# Tracing a minibinder's interface with a bacterial DUF2314 protein

The target was a bacterial protein containing a DUF2314 domain. The site combined an exposed strand edge with a neighboring surface of aromatic and charged side chains. Against it, a 73-residue minibinder laid its first helix and a strand of its own.

Target sequence: MKKKNILKFPTQNDSFPFFKEILENGYHVFSMENAKVPDYYPSKFPDYPGVDVQHLHIGDVITIRVFFRIGSSQHVRADGGYLDLEVEHIEGETVFGVILTRLPKELPLQAGDSLEIYPDEILYKSQMTEH

Starting binder: SRKLEILTAFMAALIELMMDEQGFRPVSVDVNPNIPEDASPEEILDDFLRQVSEQQEVPEEIVDELRRFARRL

Structure prediction before any mutation:
Amino acid sequence: MKKKNILKFPTQNDSFPFFKEILENGYHVFSMENAKVPDYYPSKFPDYPGVDVQHLHIGDVITIRVFFRIGSSQHVRADGGYLDLEVEHIEGETVFGVILTRLPKELPLQAGDSLEIYPDEILYKSQMTEH
Amino acid sequence: SRKLEILTAFMAALIELMMDEQGFRPVSVDVNPNIPEDASPEEILDDFLRQVSEQQEVPEEIVDELRRFARRL
């Protein structure tokens, strides 16, 4: 696939899986591919370095963006934030990470939970520091 | 519901755009989704933005992006 971004938003008759996921699960992991939607992000594509999964190893720490939707039909809160994950396992280009970030108890994700992460969801790999 | 999906899409879009604008900072918004069942996407957006603007400043360029998004829904 070319690196040129092609905008493809849902029509009013479509429902992207991530909207259904948000309503059912209360969270969504933002993809850098969302920023490839030209009419949505024509000139604001985030300048995150990304990560080549072939250079990831078990024990590495990666960072992702997560959207949370919390609340009731009368009062809805949306939070956007950053999570650090420790790489537990890699199968092909799929990364399985364990959440390191401590999160408020009302959120549907918690430190110690495992997530399946795709390459375009990884913002960067943290640099290891030894003392 | 379709209305909640559309509102959720606007919330997600706003959050992503604001996080990019503020550079690695968390963003939070809080709204009362009291909108007529037959409201159009643009009407849903207008009410959403009205409530958000009471909580924080939203750059006009982000508002413009969200309106383009609404026209596609």
């Amino acid at each position: 696939m070319k690196k040129k971004n092609i905008l493809k938003f849902p029509t009013q008759n479509d429902s992207f899986p991530f909207f259904k996921e948000i309503l059912e699960n209360g969270y969504h992991v933002f993809s850098m591919e969302n920023a490839k939607v030209p009419d949505y992000y024509p000139s604001k594509f985030p300048d995150y370095p990304g990560v080549d999964v072939q250079h990831l190893h078990i024990g590495d720490v990666i960072t992702i963006r997560v959207f949370f939707r919390i609340g009731s039909s009368q009062h809805v809160r949306a939070d956007g934030g950053y999570l650090d994950l420790e790489v537990e396992h890699i199968e092909g280009e799929t990364v399985f990470g364990v959440i390191l970030t401590r999160l408020p108890k009302e959120l549907p994700l918690q430190a110690g939970d495992s997530l399946e992460i795709y390459p375009d969801e990884i913002l960067y790999k943290s640099q290891m520091t030894e003392h | 519901s379709r209305k909640l999906e559309i509102l959720t899409a606007f919330m997600a879009a706003l959050i992503e755009l604001m996080m990019d604008e503020q550079g690695f900072r968390p963003v939070s918004v809080d709204v009362n989704p009291n909108i007529p069942e037959d409201a159009s996407p643009e009407e849903i957006l207008d009410d959403f933005l009205r409530q958000v603007s009471e909580q924080q400043e939203v750059p006009e360029e982000i508002v413009d992006e969200l309106r383009r998004f609404a026209r596609r829904l």

Nothing here was measured; every structure and outcome is a computed prediction. Each mutant was made from, and compared with, the best design so far, the incumbent.

## M to K at position 19 and F to L at position 24

Binder M19 lay against target R65, G80, G81 and Y82, while binder F24 packed on Y82 and Y124 and hydrogen-bonded to Y82 through its backbone. The double replacement was predicted to be strongly affinity-reducing. No reliable bound arrangement emerged, and the pair alone could not show which change was responsible.

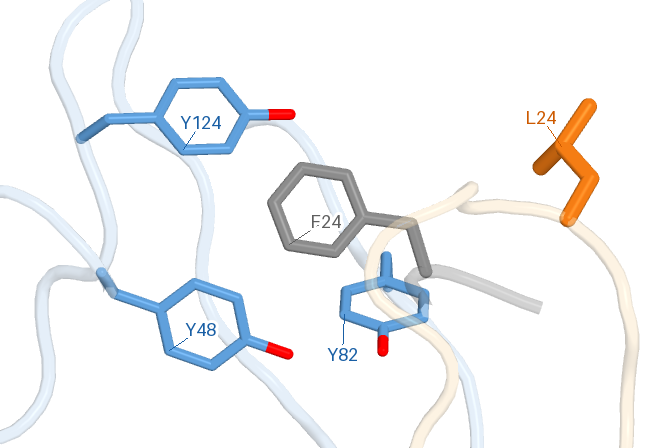
F to L at position 24, overlaid on the earlier pose near target Y48, Y82 and Y124, with the old side chain gray, the new orange and target residues blue. Each close-up shows one of several predicted models, with close polar atoms joined by dashes; the text follows the consensus of the predictions, so the two can differ.

## M to Q at position 19

This mutant changed only the methionine lying over target G80 and G81. Predicted binding was greatly diminished, and the binder could not be placed with confidence. Glutamine is about as long as methionine, so its polar amide was probably the difficulty on this flat glycine surface.

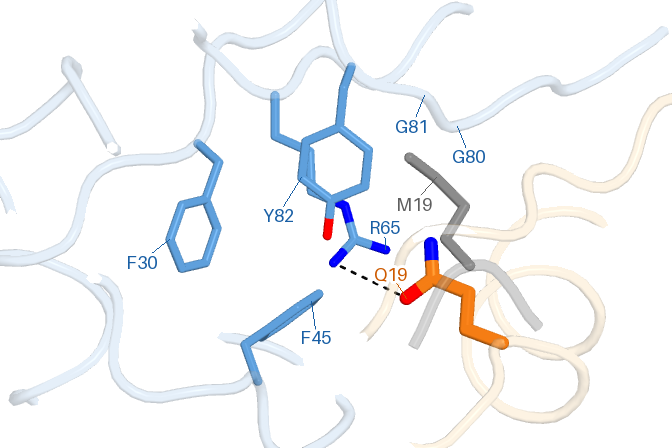
M to Q at position 19, with target R65, G80, G81 and Y82.

## D to K at position 20

Binder D20 formed a salt bridge with target R65 and touched P46. In the lysine variant, the modeled interaction was severely weakened, leaving no dependable pose. Reversing the charge presumably turned attraction to R65 into repulsion.

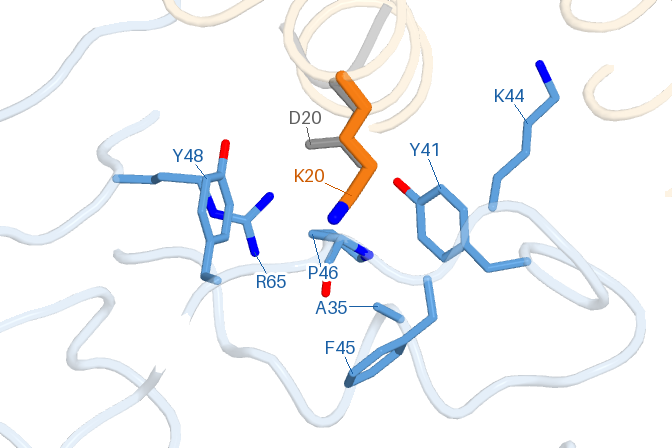
D to K at position 20, overlaid on the earlier pose near target P46 and R65.

## R to L at position 2 and F to M at position 24

Binder R2 touched target Q12 and hydrogen-bonded to the D14 backbone; binder F24 rested on Y82 and Y124. Modeling suggested that, with both replaced, the binder lost much of its affinity. Its placement became uncertain. Both mutants lacking F24 had fared badly, but each carried another replacement, so the ring's importance remained unproven.

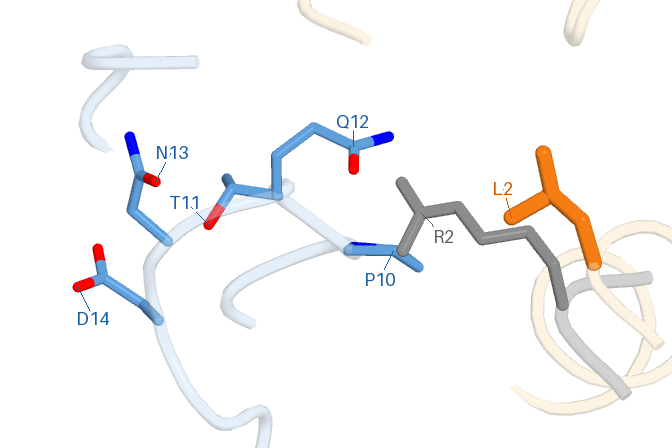
R to L at position 2, with target Q12, N13 and D14.

## E to Q at position 16

Binder E16 paired with target R65, hydrogen-bonded to Y41 and packed on F30. Its replacement by glutamine was predicted to be sharply affinity-reducing. No convincing complex formed. Since glutamine keeps the shape but removes the charge, the salt bridge was the likely loss.

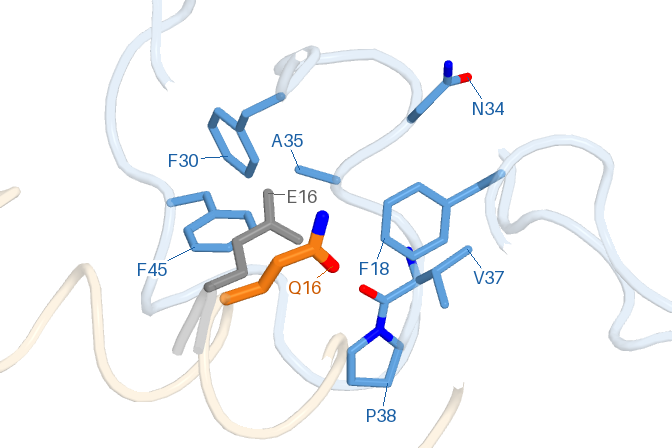
E to Q at position 16, with target F18, F30 and F45.

## D to E at position 30 and F to L at position 69

Binder D30, on the strand, hydrogen-bonded to target H75, and binder F69, in the third helix, packed on F9. Predicted binding was enhanced, and this mutant became the incumbent.

The longer E30 kept the hydrogen bond and also lay against H75 and R77, whereas L69 only grazed target Y40. Elsewhere, binder N32 bonded to H75 and binder R72 reached D39. Extra reach along the strand may have helped, but neither replacement was tested alone.

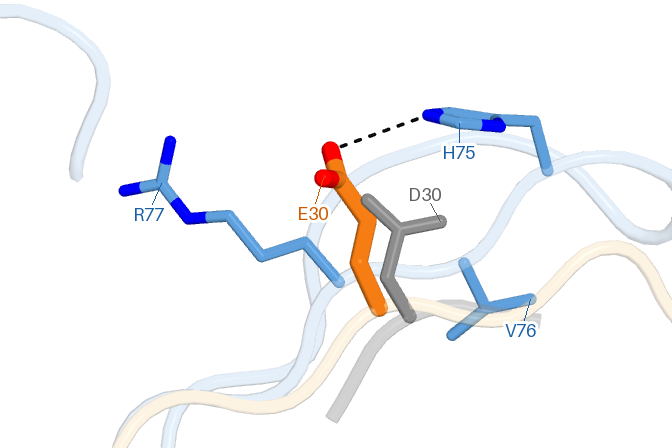
D to E at position 30, with target H75, V76 and R77.

## P to W at position 26

Binder P26, on the strand, scarcely reached target G80. In the tryptophan variant, the predicted interaction was strengthened, and the replacement was carried forward.

W26 spread over target F68, D79 through G81, L83, L103 and L107, and hydrogen-bonded to D79. The large indole apparently covered a hydrophobic patch that proline had left vacant, outweighing binder F24's lost packing on Y48 and Y82.

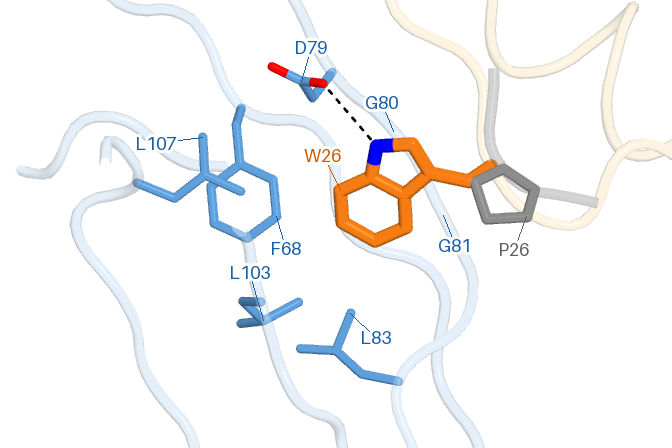
P to W at position 26, with target F68, D79, L83, L103 and L107.

## I to L at position 35

Binder I35 sat in a loop without lasting target contact. Modeling suggested that the leucine mutant retained about the same affinity, and the incumbent stayed. L35 also remained clear of the target, so a conservative exchange probably had little to act on.

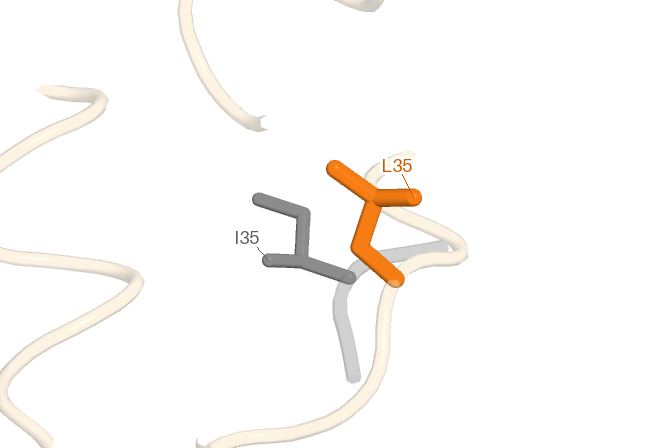
I to L at position 35, with no target residue close enough to draw.

## E to D at position 16

In the incumbent, binder E16 touched target F30, Y41 and F45 and paired with R65. Shortening it to aspartate was predicted to be affinity-enhancing, and this mutant took over.

D16 kept the salt bridge and the F45 contact but hydrogen-bonded to target S43 instead of Y41, while binder L69 settled against P42. Taken with the glutamine result, this suggested that the charge mattered and that a shorter acid fitted it better.

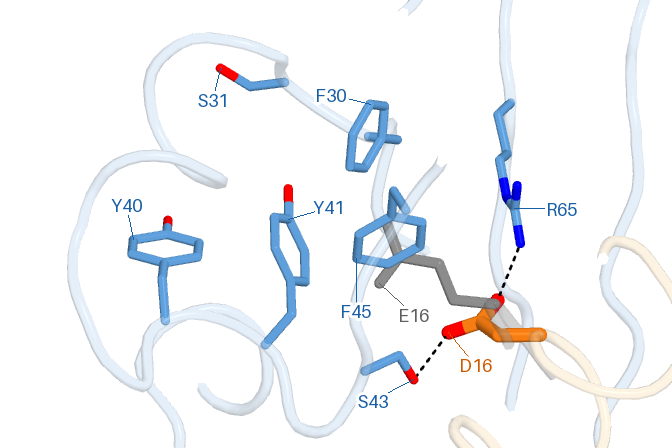
E to D at position 16, with target Y41, S43, F45 and R65.

## T to S at position 8 and E to W at position 30

Binder T8 packed on target F19, F67 and R69 and hydrogen-bonded to R69; binder E30 engaged H75 and R77. Predicted binding was preserved, and the incumbent stood. S8 kept F19 and the hydrogen bond but lost F67, and W30 rested only on R77. Those contacts seemed dispensable, although opposing effects could have canceled.

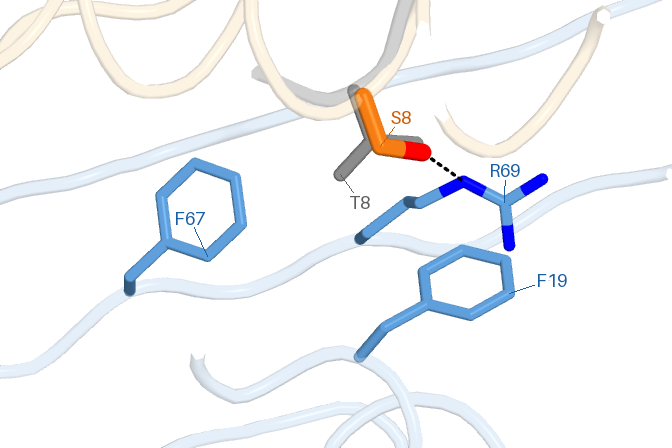
T to S at position 8, with target F19, F67 and R69.

## I to M at position 15

Binder I15 fitted against target F67 and the strand from A78 to G80. In the methionine variant, the modeled interaction was weakened. M15 kept the other contacts but lost G80; a branched, less flexible side chain probably filled this space more snugly.

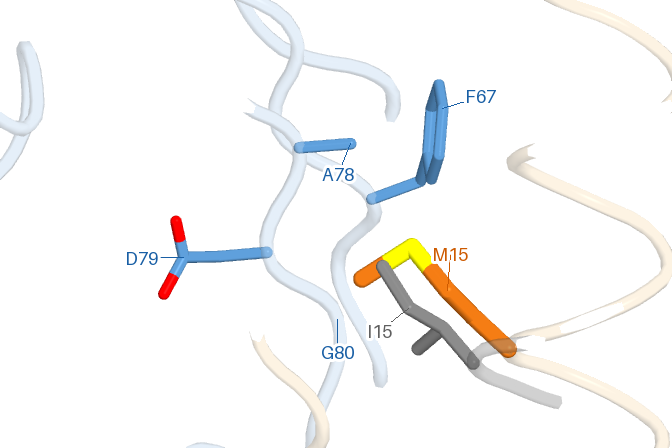
I to M at position 15, with target F67, A78, D79 and G80.

## L to K at position 4 and R to M at position 25

Binder L4 touched target R69, while binder R25 packed on Y82 and shared a backbone hydrogen bond with it. Modeling suggested that the double mutant retained its affinity without displacing the incumbent. K4 touched R69 and F19, and M25 kept both Y82 interactions, so arginine's charge appeared unnecessary there.

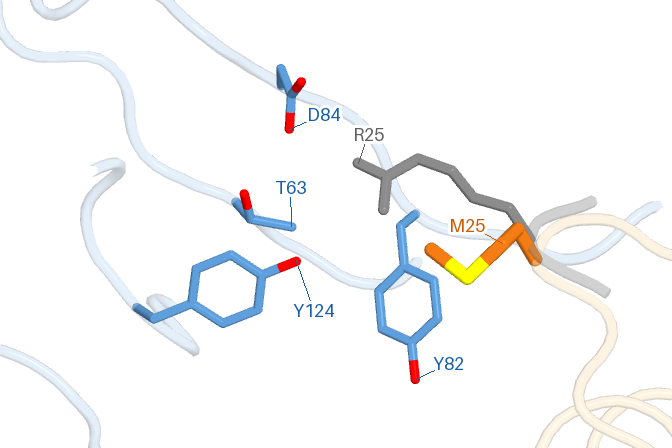
R to M at position 25, with target Y82, D84 and Y124.

## A to E at position 13 and V to I at position 29

Binder A13 only brushed target P42 and S43, and binder V29 bonded to A78 backbone to backbone. The pair was predicted to be affinity-neutral and was not kept. Both positions held their contacts, plausibly because one was peripheral and the other worked through its main chain.

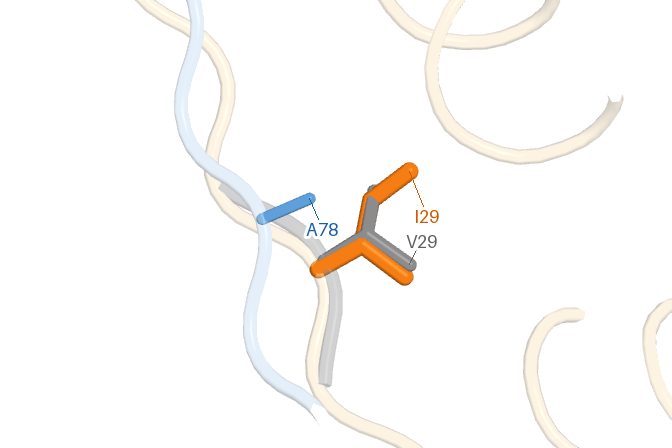
V to I at position 29, with target A78.

## W to P at position 26

This mutant restored proline where binder W26 covered target F68, L83, L103 and L107. Predicted binding was greatly diminished. P26 again made only glancing contact with G80, and neighboring binder R25 lost its backbone bond and packing with Y82. Tryptophan thus seemed both to cover the patch and to support the adjacent backbone pairing.

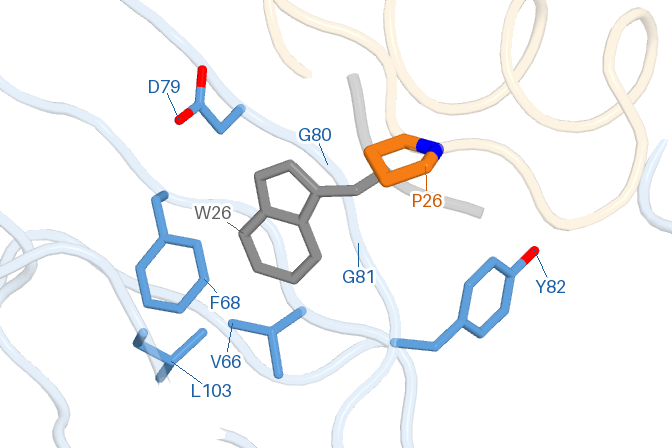
W to P at position 26, with target F68, D79, G80 and L103.

## M to A at position 11

Binder M11 lay along target V76, R77 and A78. In the alanine variant, the predicted interaction was preserved, leaving the incumbent in place. A11 hardly reached F67 and A78, but binder L7 now packed on V76, perhaps compensating.

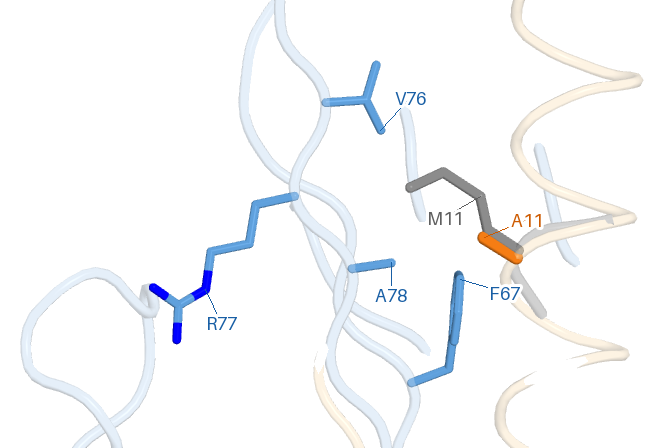
M to A at position 11, with target F67, V76, R77 and A78.

## M to K at position 19

Binder M19, still against target R65, G80, G81 and Y82, was this time the only residue changed to lysine. Modeling suggested a large loss of affinity. K19 hydrogen-bonded to Y82 but lost G80 and brought a positive charge close to R65. Repulsion probably contributed, though neutral glutamine's earlier result pointed to a broader need for nonpolar packing.

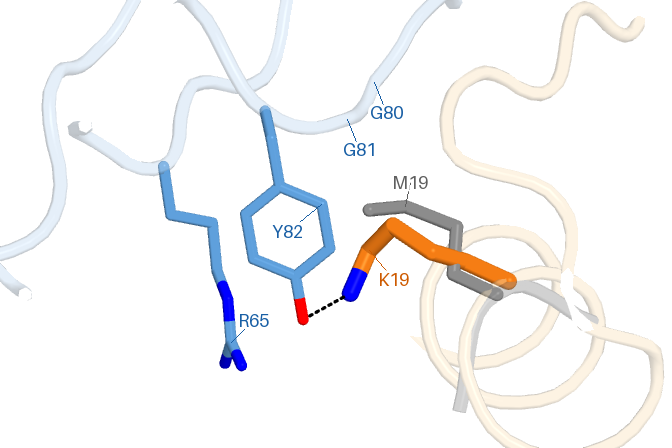
M to K at position 19, with target R65, G80, G81 and Y82.

## T to V at position 8

Binder T8 combined packing on target F19 and F67 with a hydrogen bond to R69. Valine, similar in shape but lacking the hydroxyl, was predicted to be affinity-neutral and was not adopted. V8 kept both aromatic contacts and lost R69, suggesting that the hydrogen bond added little overall.

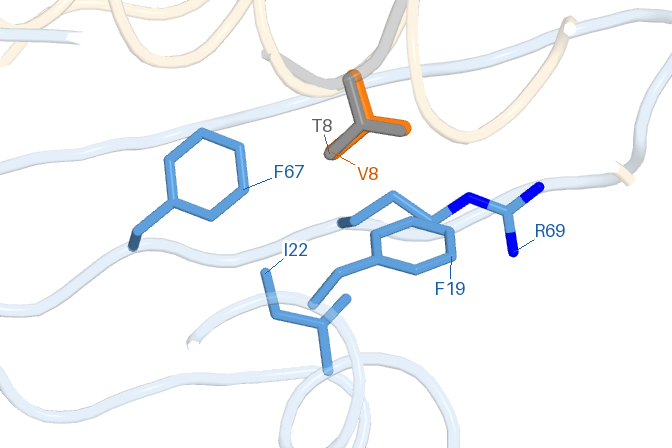
T to V at position 8, with target F19, F67 and R69.

## A to G at position 9

Binder A9 packed on target F16 and P42. With glycine, predicted binding was preserved, and the incumbent remained. G9 merely skimmed target F9 and F16, so the methyl group seemed a minor contributor.

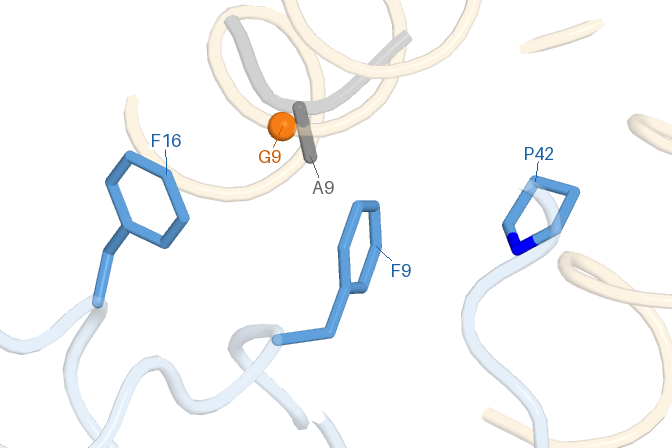
A to G at position 9, with target F9, F16 and P42.

## A to Q at position 13 and R to I at position 25

Binder A13 lay at the fringe of target P42 and S43, and binder R25 held Y82 through packing and a backbone bond. In this variant, the predicted interaction was drastically weakened, with no trustworthy pose.

The contacts did not explain this, since glutamate at 13 and methionine at 25 had been tolerated. Isoleucine's branching may have disturbed the loop, but neither replacement was isolated.

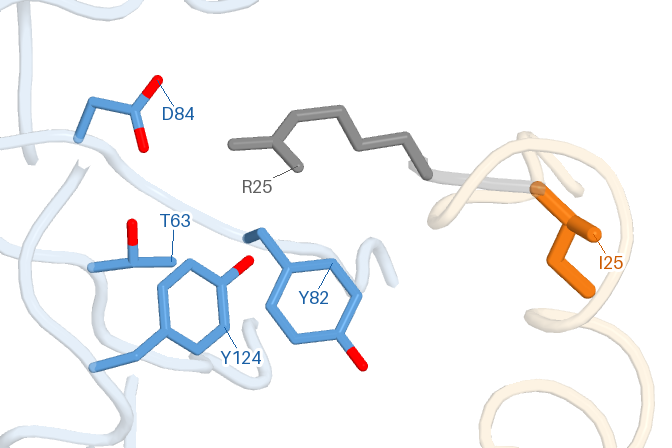
R to I at position 25, overlaid on the earlier pose near target Y82, D84 and Y124.

## The resulting design

The best design carried E to D at position 16, P to W at position 26, D to E at position 30 and F to L at position 69. It was predicted to bind far better than the starting binder, with a confidently modeled interface.

Final binder: SRKLEILTAFMAALIDLMMDEQGFRWVSVEVNPNIPEDASPEEILDDFLRQVSEQQEVPEEIVDELRRLARRL

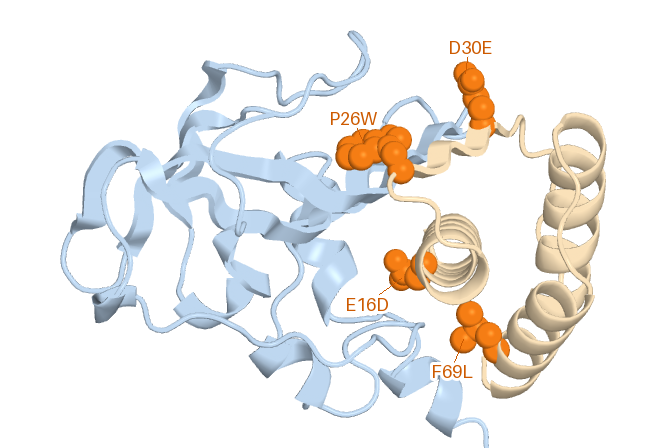
The final complex, with the target pale blue, the binder pale orange and side chains differing from the start as orange spheres.

## What the target favored

The predictions favored a binder whose residues 25, 27, 29 and 31 paired through the backbone with target Y82, G80, A78 and V76. From that strand, tryptophan at 26 covered the hydrophobic patch around target F68, L83, L103 and L107.

On the helix, they favored branched isoleucine at 15, nonpolar methionine at 19, and acids at 16 and 20 facing target R65, with aspartate preferred at 16. Binder positions 8, 9, 11 and 35 accepted the replacements tried, while E30 and L69 were supported only as a pair.

The modeling argued against proline at 26, methionine at 15, polar or positive residues at 19, and neutralizing or reversing the acids beside target R65. Replacing binder F24 or placing isoleucine at 25 also looked risky, though that evidence came only from double mutants.